# Editing a nanobody against a DUF1844 protein

The target is a bacterial DUF1844 domain-containing protein.

Target sequence: MADQDSNLPQKAPSVYDHIAMMIQQMAHVCWAKLGLQPDTITGKLEQNLEEAKVAIDVVASLVRVLEPQLDEEDRRQLQGMLRDLRLNFVQKSTEASS

Starting nanobody, numbered sequentially along the chain: EVQLVESGGGLVQPGGSLRLSCAASGRTDSIDANGWFRQAPGKGRELVASIRVRGGRTYYPDSVEGRFTISRDNAKRMVYLQMNSLRAEDTAVYYCAAPESNRWNPAYRYWGQGTQVTVSS

Backbone model:
Amino acid sequence: MADQDSNLPQKAPSVYDHIAMMIQQMAHVCWAKLGLQPDTITGKLEQNLEEAKVAIDVVASLVRVLEPQLDEEDRRQLQGMLRDLRLNFVQKSTEASS
Amino acid sequence: EVQLVESGGGLVQPGGSLRLSCAASGRTDSIDANGWFRQAPGKGRELVASIRVRGGRTYYPDSVEGRFTISRDNAKRMVYLQMNSLRAEDTAVYYCAAPESNRWNPAYRYWGQGTQVTVSS
Repeated sequence: MADQDSNLPQKAPSVYDHIAMMIQQMAHVCWAKLGLQPDTITGKLEQNLEEAKVAIDVVASLVRVLEPQLDEEDRRQLQGMLRDLRLNFVQKSTEASS
Repeated sequence: EVQLVESGGGLVQPGGSLRLSCAASGRTDSIDANGWFRQAPGKGRELVASIRVRGGRTYYPDSVEGRFTISRDNAKRMVYLQMNSLRAEDTAVYYCAAPESNRWNPAYRYWGQGTQVTVSS
């Protein structure tokens, strides 16, 4: 196994860099569970609204923590995405009940 | 912004073929995927083909696998959907879609107005 580091690291990512990566990954999960994009692992289109709700709630929590650290453009984009996710969840839930 | 315009729809007999085209204009630099969706009367919108710009990986649901082929021509800013062995159940409005230039939101944001495909004897 290669040693963890034979080079001097430049700088460790902040917790906010990690949260940003978690949001990006979980956003893909949200859209896949809404059935609007193929799953990034299996490549298949499969809807699961219970898991979509969980994923969206997780994204909302992460966004709340991250947004004070972001510039105006990133904040608008994140809030816009969250609104899109919620709108699509409602639309898909309505279609499933009918 | 990105503008998408579909063309190539029409009336075709079962077993026939159509090729749909999607012209993209505007700020297309960071588009990393394209998709084709369809919506039949009284049904929700469903994905029928997607392609990633990097690697060219494609996806098709079982209902069209082996019959539909998505492709891109980056130089012409065109996306195509070749539809073969068409069936009555393929009748729908077909939409071309692309994601926005948004590092956070991978969803398809830009949509064309749609082109009607009718498969009828």

All structures and outcomes here are computational predictions, assessed at the binding interface, and none is a measurement.

## 1. N102T+R103T+Y108S

What does N102T+R103T+Y108S do to the interaction with the target?

Result: It loosens the predicted interaction relative to the starting design, our first baseline. In the binder's CDR3 loop, N102 rests against target Q77, Y108 lies against target Q37, and the R103 backbone hydrogen-bonds to target Q24. The variant cannot be placed reliably, so no single edit can be blamed.

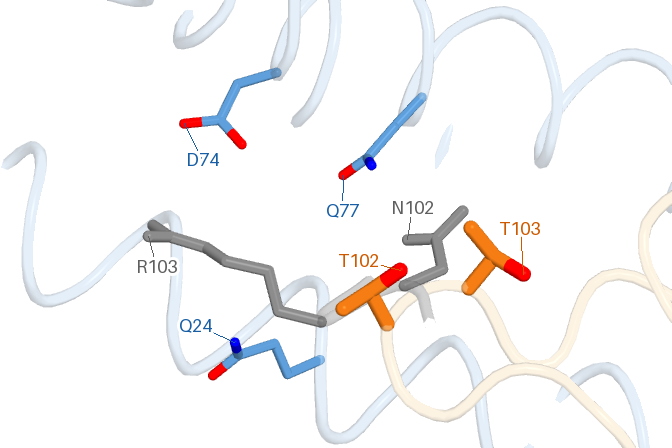
R103T and N102T, laid onto the baseline pose, with old side chains gray, new ones orange, and target Q24, D74 and Q77 blue. These views use one predicted model apiece and draw its polar contacts as dashes; the text goes by what most predictions agree on, which may be fewer bonds.

## 2. N102H+N105W

Your budget covers only variants that improve binding. Does N102H+N105W qualify?

Result: It doesn't; predicted binding goes down. Binder N105 hydrogen-bonds to target W31 and D84 and touches target M81. Tryptophan may be too bulky there, but position 102 also changes and the resulting pose is uncertain.

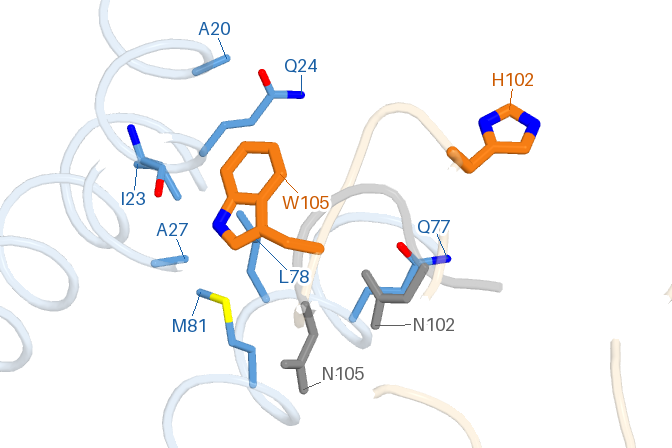
N105W and N102H near target Q24, A27, Q77 and M81.

## 3. N102W

Claim: the N102W variant and the baseline bind about equally. True or false?

Result: False; the variant is predicted to bind worse. A large indole replaces the small amide beside target Q77, and no dependable pose emerges. This suggests that the position suits a compact, polar side chain.

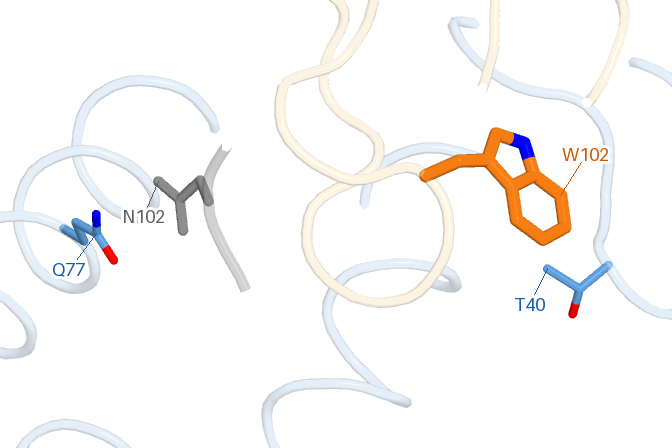
N102W, overlaid on the baseline pose, with target T40 and Q77.

## 4. S50E+N105I

How does S50E+N105I affect the interaction?

Result: The modelled interaction loosens. Binder S50, in CDR2, only grazes target P38, and glutamate adds length and charge there. Isoleucine cannot reproduce the side-chain hydrogen bonds of binder N105 to target W31 and D84. Either edit could hurt, and the variant's placement is too doubtful to say which.

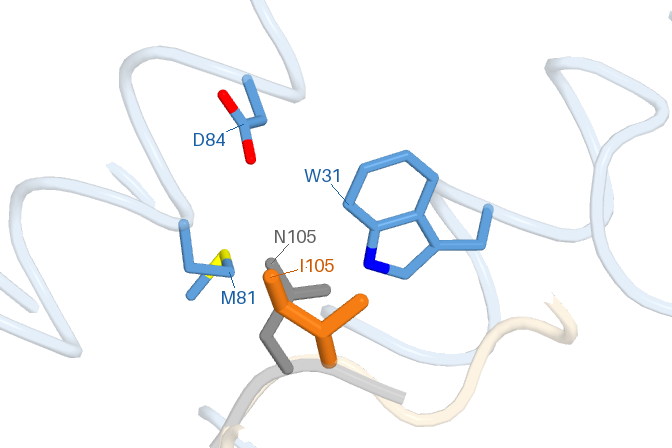
N105I beside target W31, M81 and D84.

## 5. A107G

Does A107G earn a place in a budget reserved for better binders?

Result: It does; predicted binding rises sharply, and this variant becomes the baseline. Binder A107 presses against target W31, whereas glycine just brushes target W31 and Q37. The binder's framework also engages: F37 meets target L36, Q39 hydrogen-bonds to target E95, and the R45 backbone bonds to target K92. Removing the methyl group plausibly gives the loop room or flexibility to seat the nanobody better.

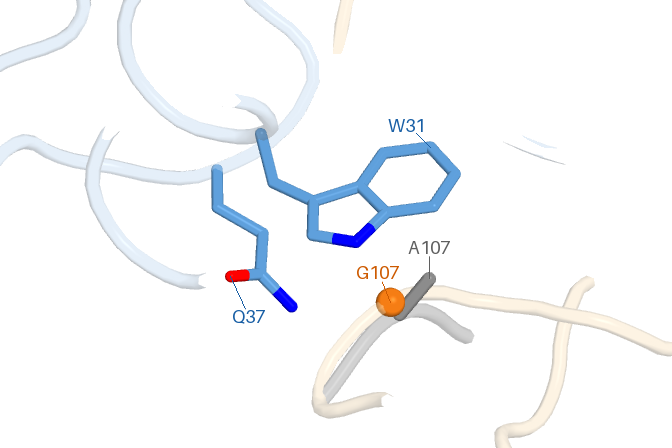
A107G with target W31 and Q37.

## 6. Y59H

Claim: Y59H leaves binding about where it is. True or false?

Result: False; computed binding is weaker. Binder Y59, in CDR2, lies against target loop residues P38 and L45. The smaller histidine keeps target P38 but trades L45 for G43. Binder L47 also loses target P38, while binder N102 loses its hydrogen bond, and W104 its packing, with target Q77. The cost may therefore be spread across the interface.

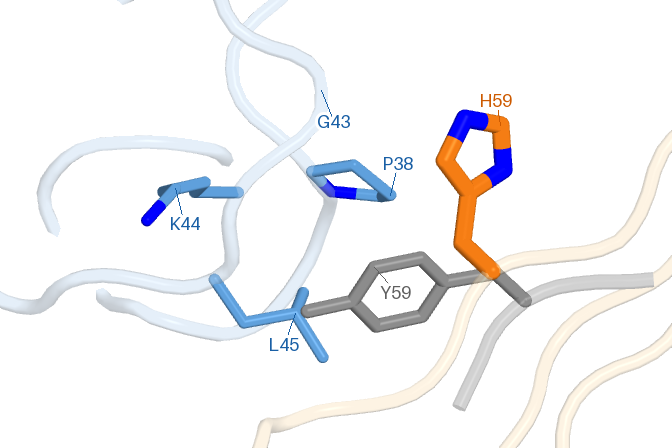
Y59H beside target P38, G43, K44 and L45.

## 7. Y59Q+N102T+Y108L

What happens to the interaction with Y59Q+N102T+Y108L?

Result: It is predicted to loosen greatly. The binder gives up the ring against target P38 and L45, the asparagine bonded to the backbone of target Q77, and a tyrosine that skims target W31, L36 and Q37. No trustworthy pose remains to show which loss matters.

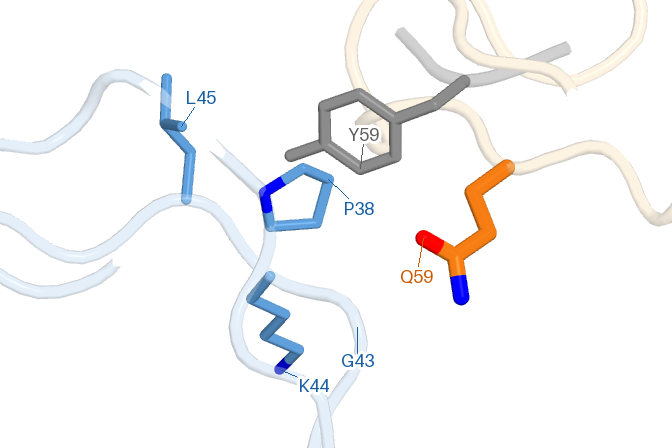
Y59Q with target P38, G43, K44 and L45.

## 8. Y59H+N102S

If only improved binders are funded, does Y59H+N102S qualify?

Result: It doesn't; predicted binding is flat, so the baseline stays. Here binder H59 touches target P38, G43 and L45 and hydrogen-bonds to the backbone of that glycine. Binder S102 hydrogen-bonds to target Q77, although binder R103 loses a salt bridge to target D74. Since Y59H alone does worse, the small, polar serine appears to offset its cost.

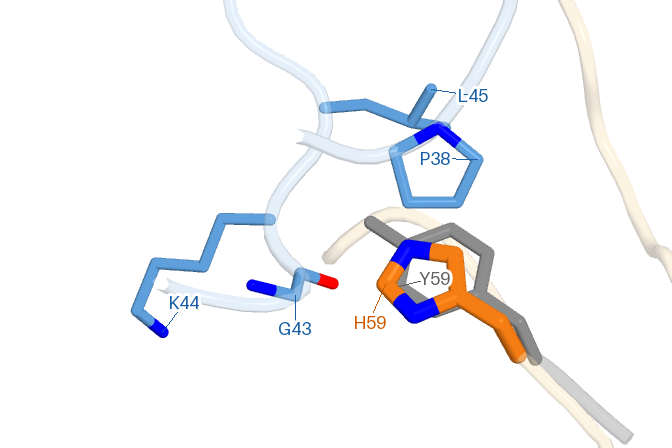
The Y59H edit of this pair, near target P38, G43, K44 and L45.

## 9. R103I+G107L

Claim: R103I+G107L binds about as well as the baseline. True or false?

Result: False; its modelled binding is far worse. Binder I103 keeps the backbone hydrogen bond to target Q24 but cannot form arginine's salt bridge to target D74. Binder L107 packs against target W31 and L36, yet the pose shifts and the framework loses its contacts with target L36, K92 and E95. Bulk at 107 may push the framework aside, though the edits are not tested separately.

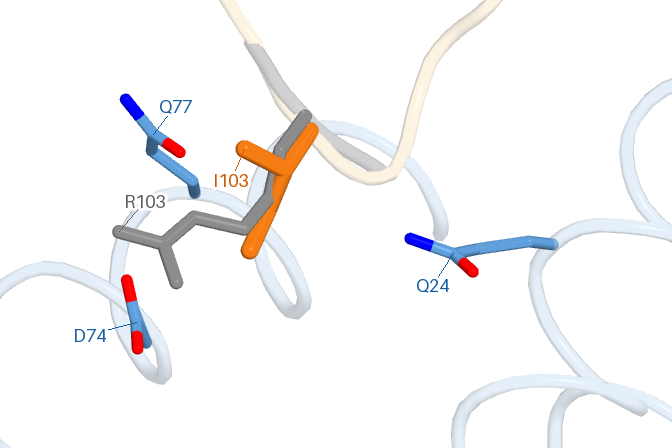
R103I with target Q24, D74 and Q77.

## 10. P106V

What does P106V do to the interaction?

Result: It weakens the predicted interaction. Binder P106 nestles against target A27, H28 and W31, and its backbone hydrogen-bonds to target Q37. Valine keeps all but the W31 contact, and neighboring binder N105 loses its hydrogen bond to that same tryptophan. Proline's ring probably both fits this helical surface and holds the loop in shape.

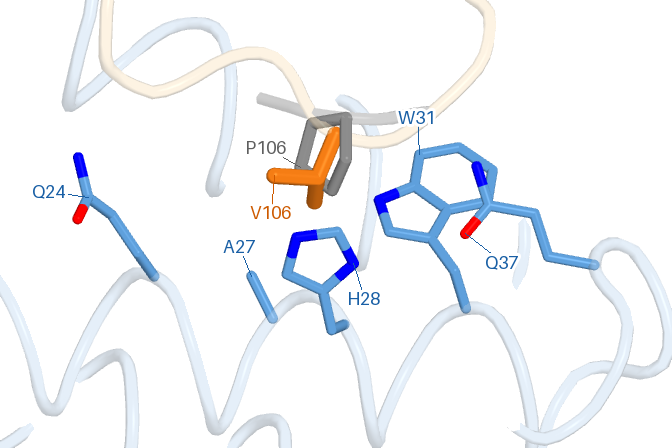
P106V among target Q24, A27, H28, W31 and Q37.

## 11. P106I+Y108F

Is P106I+Y108F worth funding as a better binder?

Result: No; computed binding falls steeply. Another branched side chain replaces the proline against target A27, H28 and W31, and binder position 108 loses its hydroxyl. The outcome fits a preference for proline, but the pose is unreliable and Y108F may contribute.

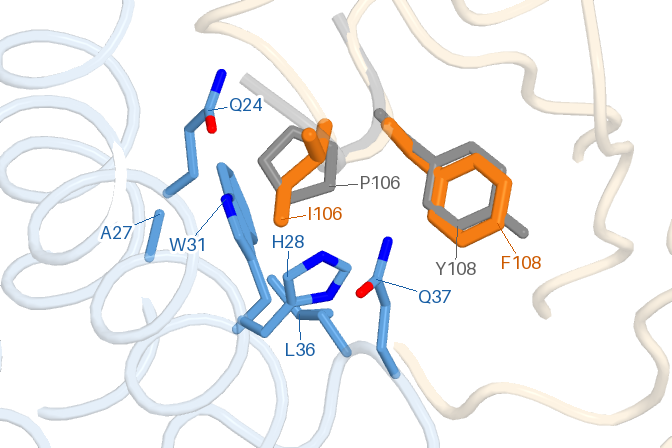
P106I and Y108F near target A27, H28, W31, L36 and Q37.

## 12. R109Y

Claim: the R109Y variant matches the baseline in binding. True or false?

Result: False; it is predicted to bind much worse. Binder R109 lies against target D84 and forms a salt bridge with it, while neutral tyrosine hardly reaches that aspartate. The hydrogen bond to target E95 also passes from binder Q39 to the backbone of binder G44. Arginine's flexible reach, its charge, or both may matter here.

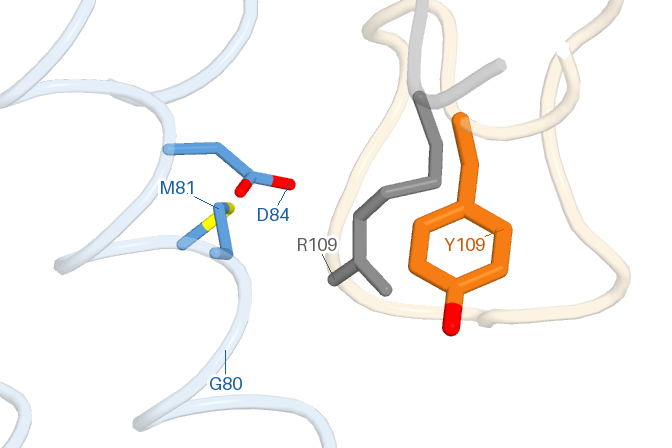
R109Y beside target G80, M81 and D84.

## 13. N105S+G107A+Y108F

How does the interaction respond to N105S+G107A+Y108F?

Result: It loosens greatly in the prediction. Serine shortens the side chain that bonds to target W31 and D84, phenylalanine drops a hydroxyl, and alanine reverses the helpful edit of variant 5. That reversal is a likely contributor, but there is no credible pose to inspect.

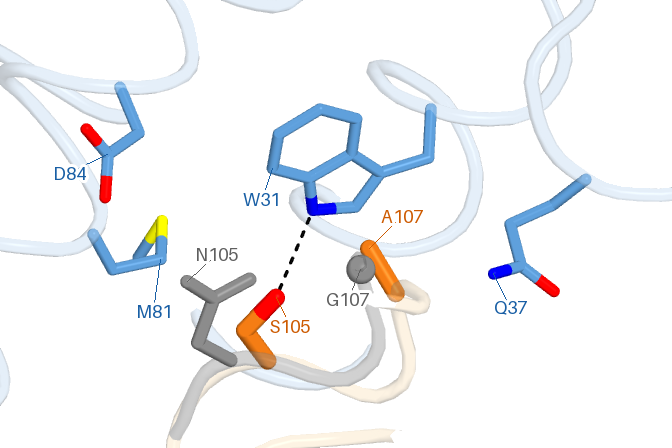
N105S and G107A with target W31, Q37, M81 and D84.

## 14. R103Q+G107Q+R109K

With money only for gains in binding, does R103Q+G107Q+R109K qualify?

Result: It doesn't; expected binding drops a long way. The binder arginines paired with target D74 and D84 are replaced, and position 107 gains a side chain near target W31. Lysine preserves the charge at 109, but the variant's position on the target is unresolved, as is each edit's share.

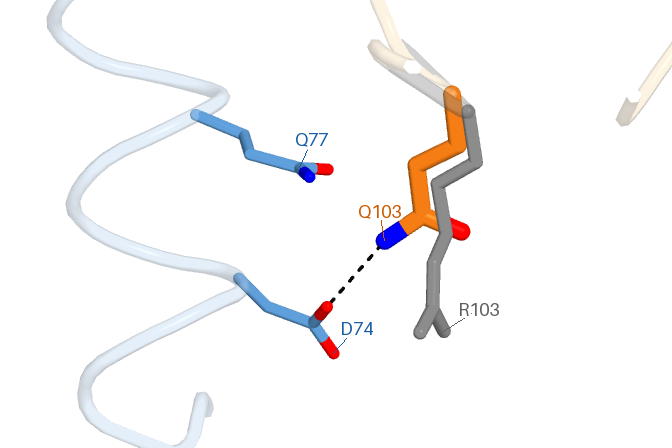
R103Q near target D74 and Q77.

## 15. R109Q

Claim: R109Q makes little difference to binding. True or false?

Result: False; predicted binding is worse. Glutamine makes only glancing contact with target D84, losing arginine's packing and salt bridge. Binder N102 also loses its bond to the backbone of target Q77. The penalty is smaller than with tyrosine, perhaps because a slender, flexible side chain fits more easily.

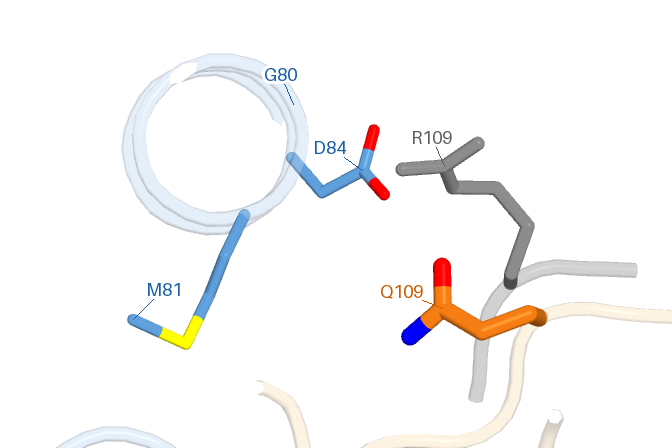
R109Q with target G80, M81 and D84.

## 16. R103L+W104G+P106Q

What does R103L+W104G+P106Q do to the interaction?

Result: The computed interaction becomes much looser. Binder W104 sits among target A20, I23, Q24, L66, L70, Q77 and L78 and hydrogen-bonds to target D74. Glycine would leave this largely hydrophobic pocket empty. However, the binder's R103 charge and P106 ring vanish too, and without a reliable pose the loss cannot be apportioned.

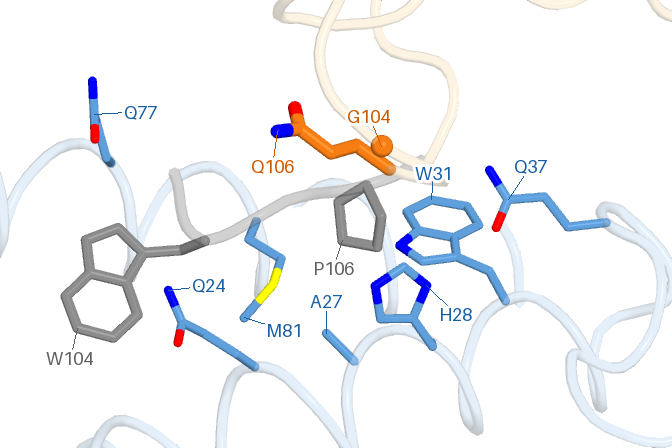
W104G and P106Q, superimposed on the baseline pose, with target Q24, A27, H28, W31 and Q77.

## 17. Y59H+N105D

Does Y59H+N105D qualify for a budget limited to improvements?

Result: It qualifies; predicted binding goes up, and both edits join A107G in the baseline. Binder H59 adds target G43 to the contacts with P38 and L45, and binder L47 moves from target P38 to L36 and Q37. Binder D105 still bonds to target W31 and touches M81, but now faces target D84 as a like charge, without the hydrogen bond. Comparison with Y59H alone points to N105D as the helpful edit in this pairing, although its own contacts do not explain why.

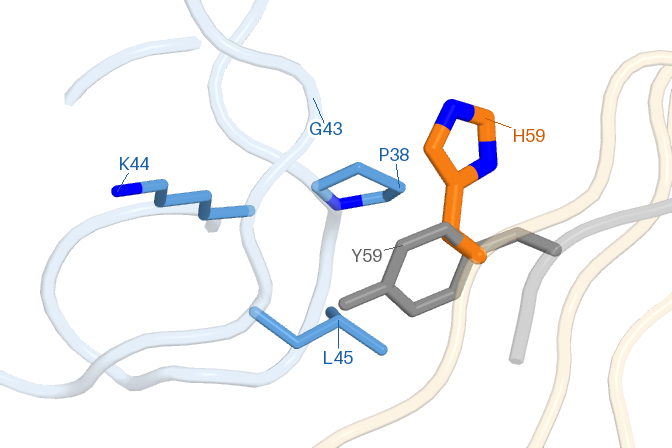
Y59H in this variant, alongside target P38, G43, K44 and L45.

## 18. H59R+P106V

Claim: H59R+P106V and the new baseline bind about equally. True or false?

Result: False; the variant is modelled to bind far worse. Binder R59 retains target P38 but loses G43 and L45, and binder V106 loses target A27. Valine already hurts alone in variant 10, and arginine may add to the cost by covering the target loop less well than a ring.

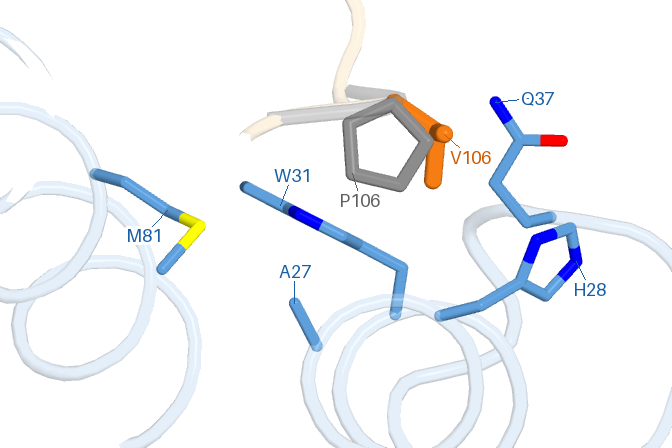
P106V with target A27, H28, W31, Q37 and M81.

## 19. R52E+P99I+S101P

What effect does R52E+P99I+S101P have on the interaction?

Result: It tightens the predicted interaction, and all three edits are kept. Binder positions 52 and 101 make no lasting target contact before or after, and binder I99 merely brushes target Q37. Binder R109 even loses its salt bridge to target D84. The contacts do not explain the gain; a change in loop shape or overall charge is possible.

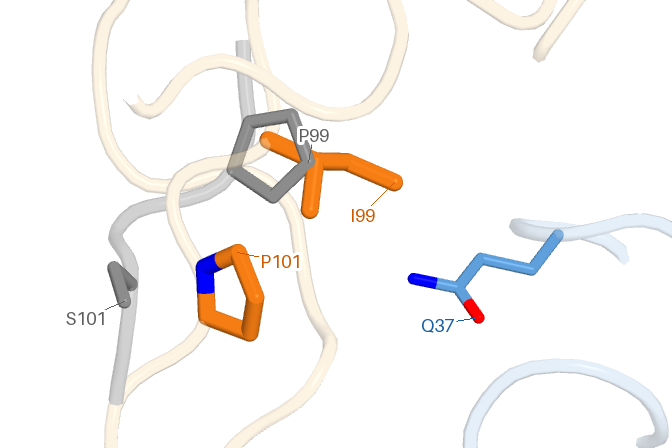
P99I and S101P with target Q37.

## The resulting design

The best design is variant 19, carrying R52E+Y59H+P99I+S101P+N105D+A107G. It is predicted to bind far better than the start, and its interface is modelled with confidence.

Final sequence: EVQLVESGGGLVQPGGSLRLSCAASGRTDSIDANGWFRQAPGKGRELVASIEVRGGRTHYPDSVEGRFTISRDNAKRMVYLQMNSLRAEDTAVYYCAAIEPNRWDPGYRYWGQGTQVTVSS

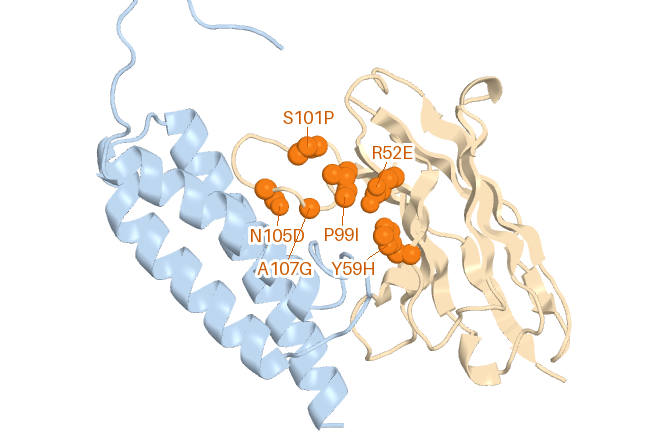
The whole final complex, with the target pale blue, the binder pale orange, and side chains that differ from the start as orange spheres.

## What this target wants from a binder

The predictions favor a CDR3 that fits closely against the target's helices. Binder W104 supplies a large aromatic ring for the pocket around target I23, L66 and L78, and P106 sets a rigid ring against target A27, H28 and W31. Binder R103 pairs with target D74. Glycine at binder 107 gives the clearest gain, apparently by letting the framework reach target L36, K92 and E95.

Around this core, the models favor compact polar side chains on the binder: asparagine at 102 (or serine alongside H59), and aspartate at 105, bonded to target W31. Binder 59 suits a ring against the target's P38 loop, with histidine part of a gain only alongside N105D. Arginine is preferred at binder 109, though its salt bridge is not indispensable. R52E+P99I+S101P is supported only as a set.

The predictions argue against tryptophan at binder 102, added bulk at 107, replacing P106, and tyrosine or glutamine at 109. Removing binder R103 or W104, or making 105 hydrophobic, also looks unfavorable, although that evidence comes only from combined edits.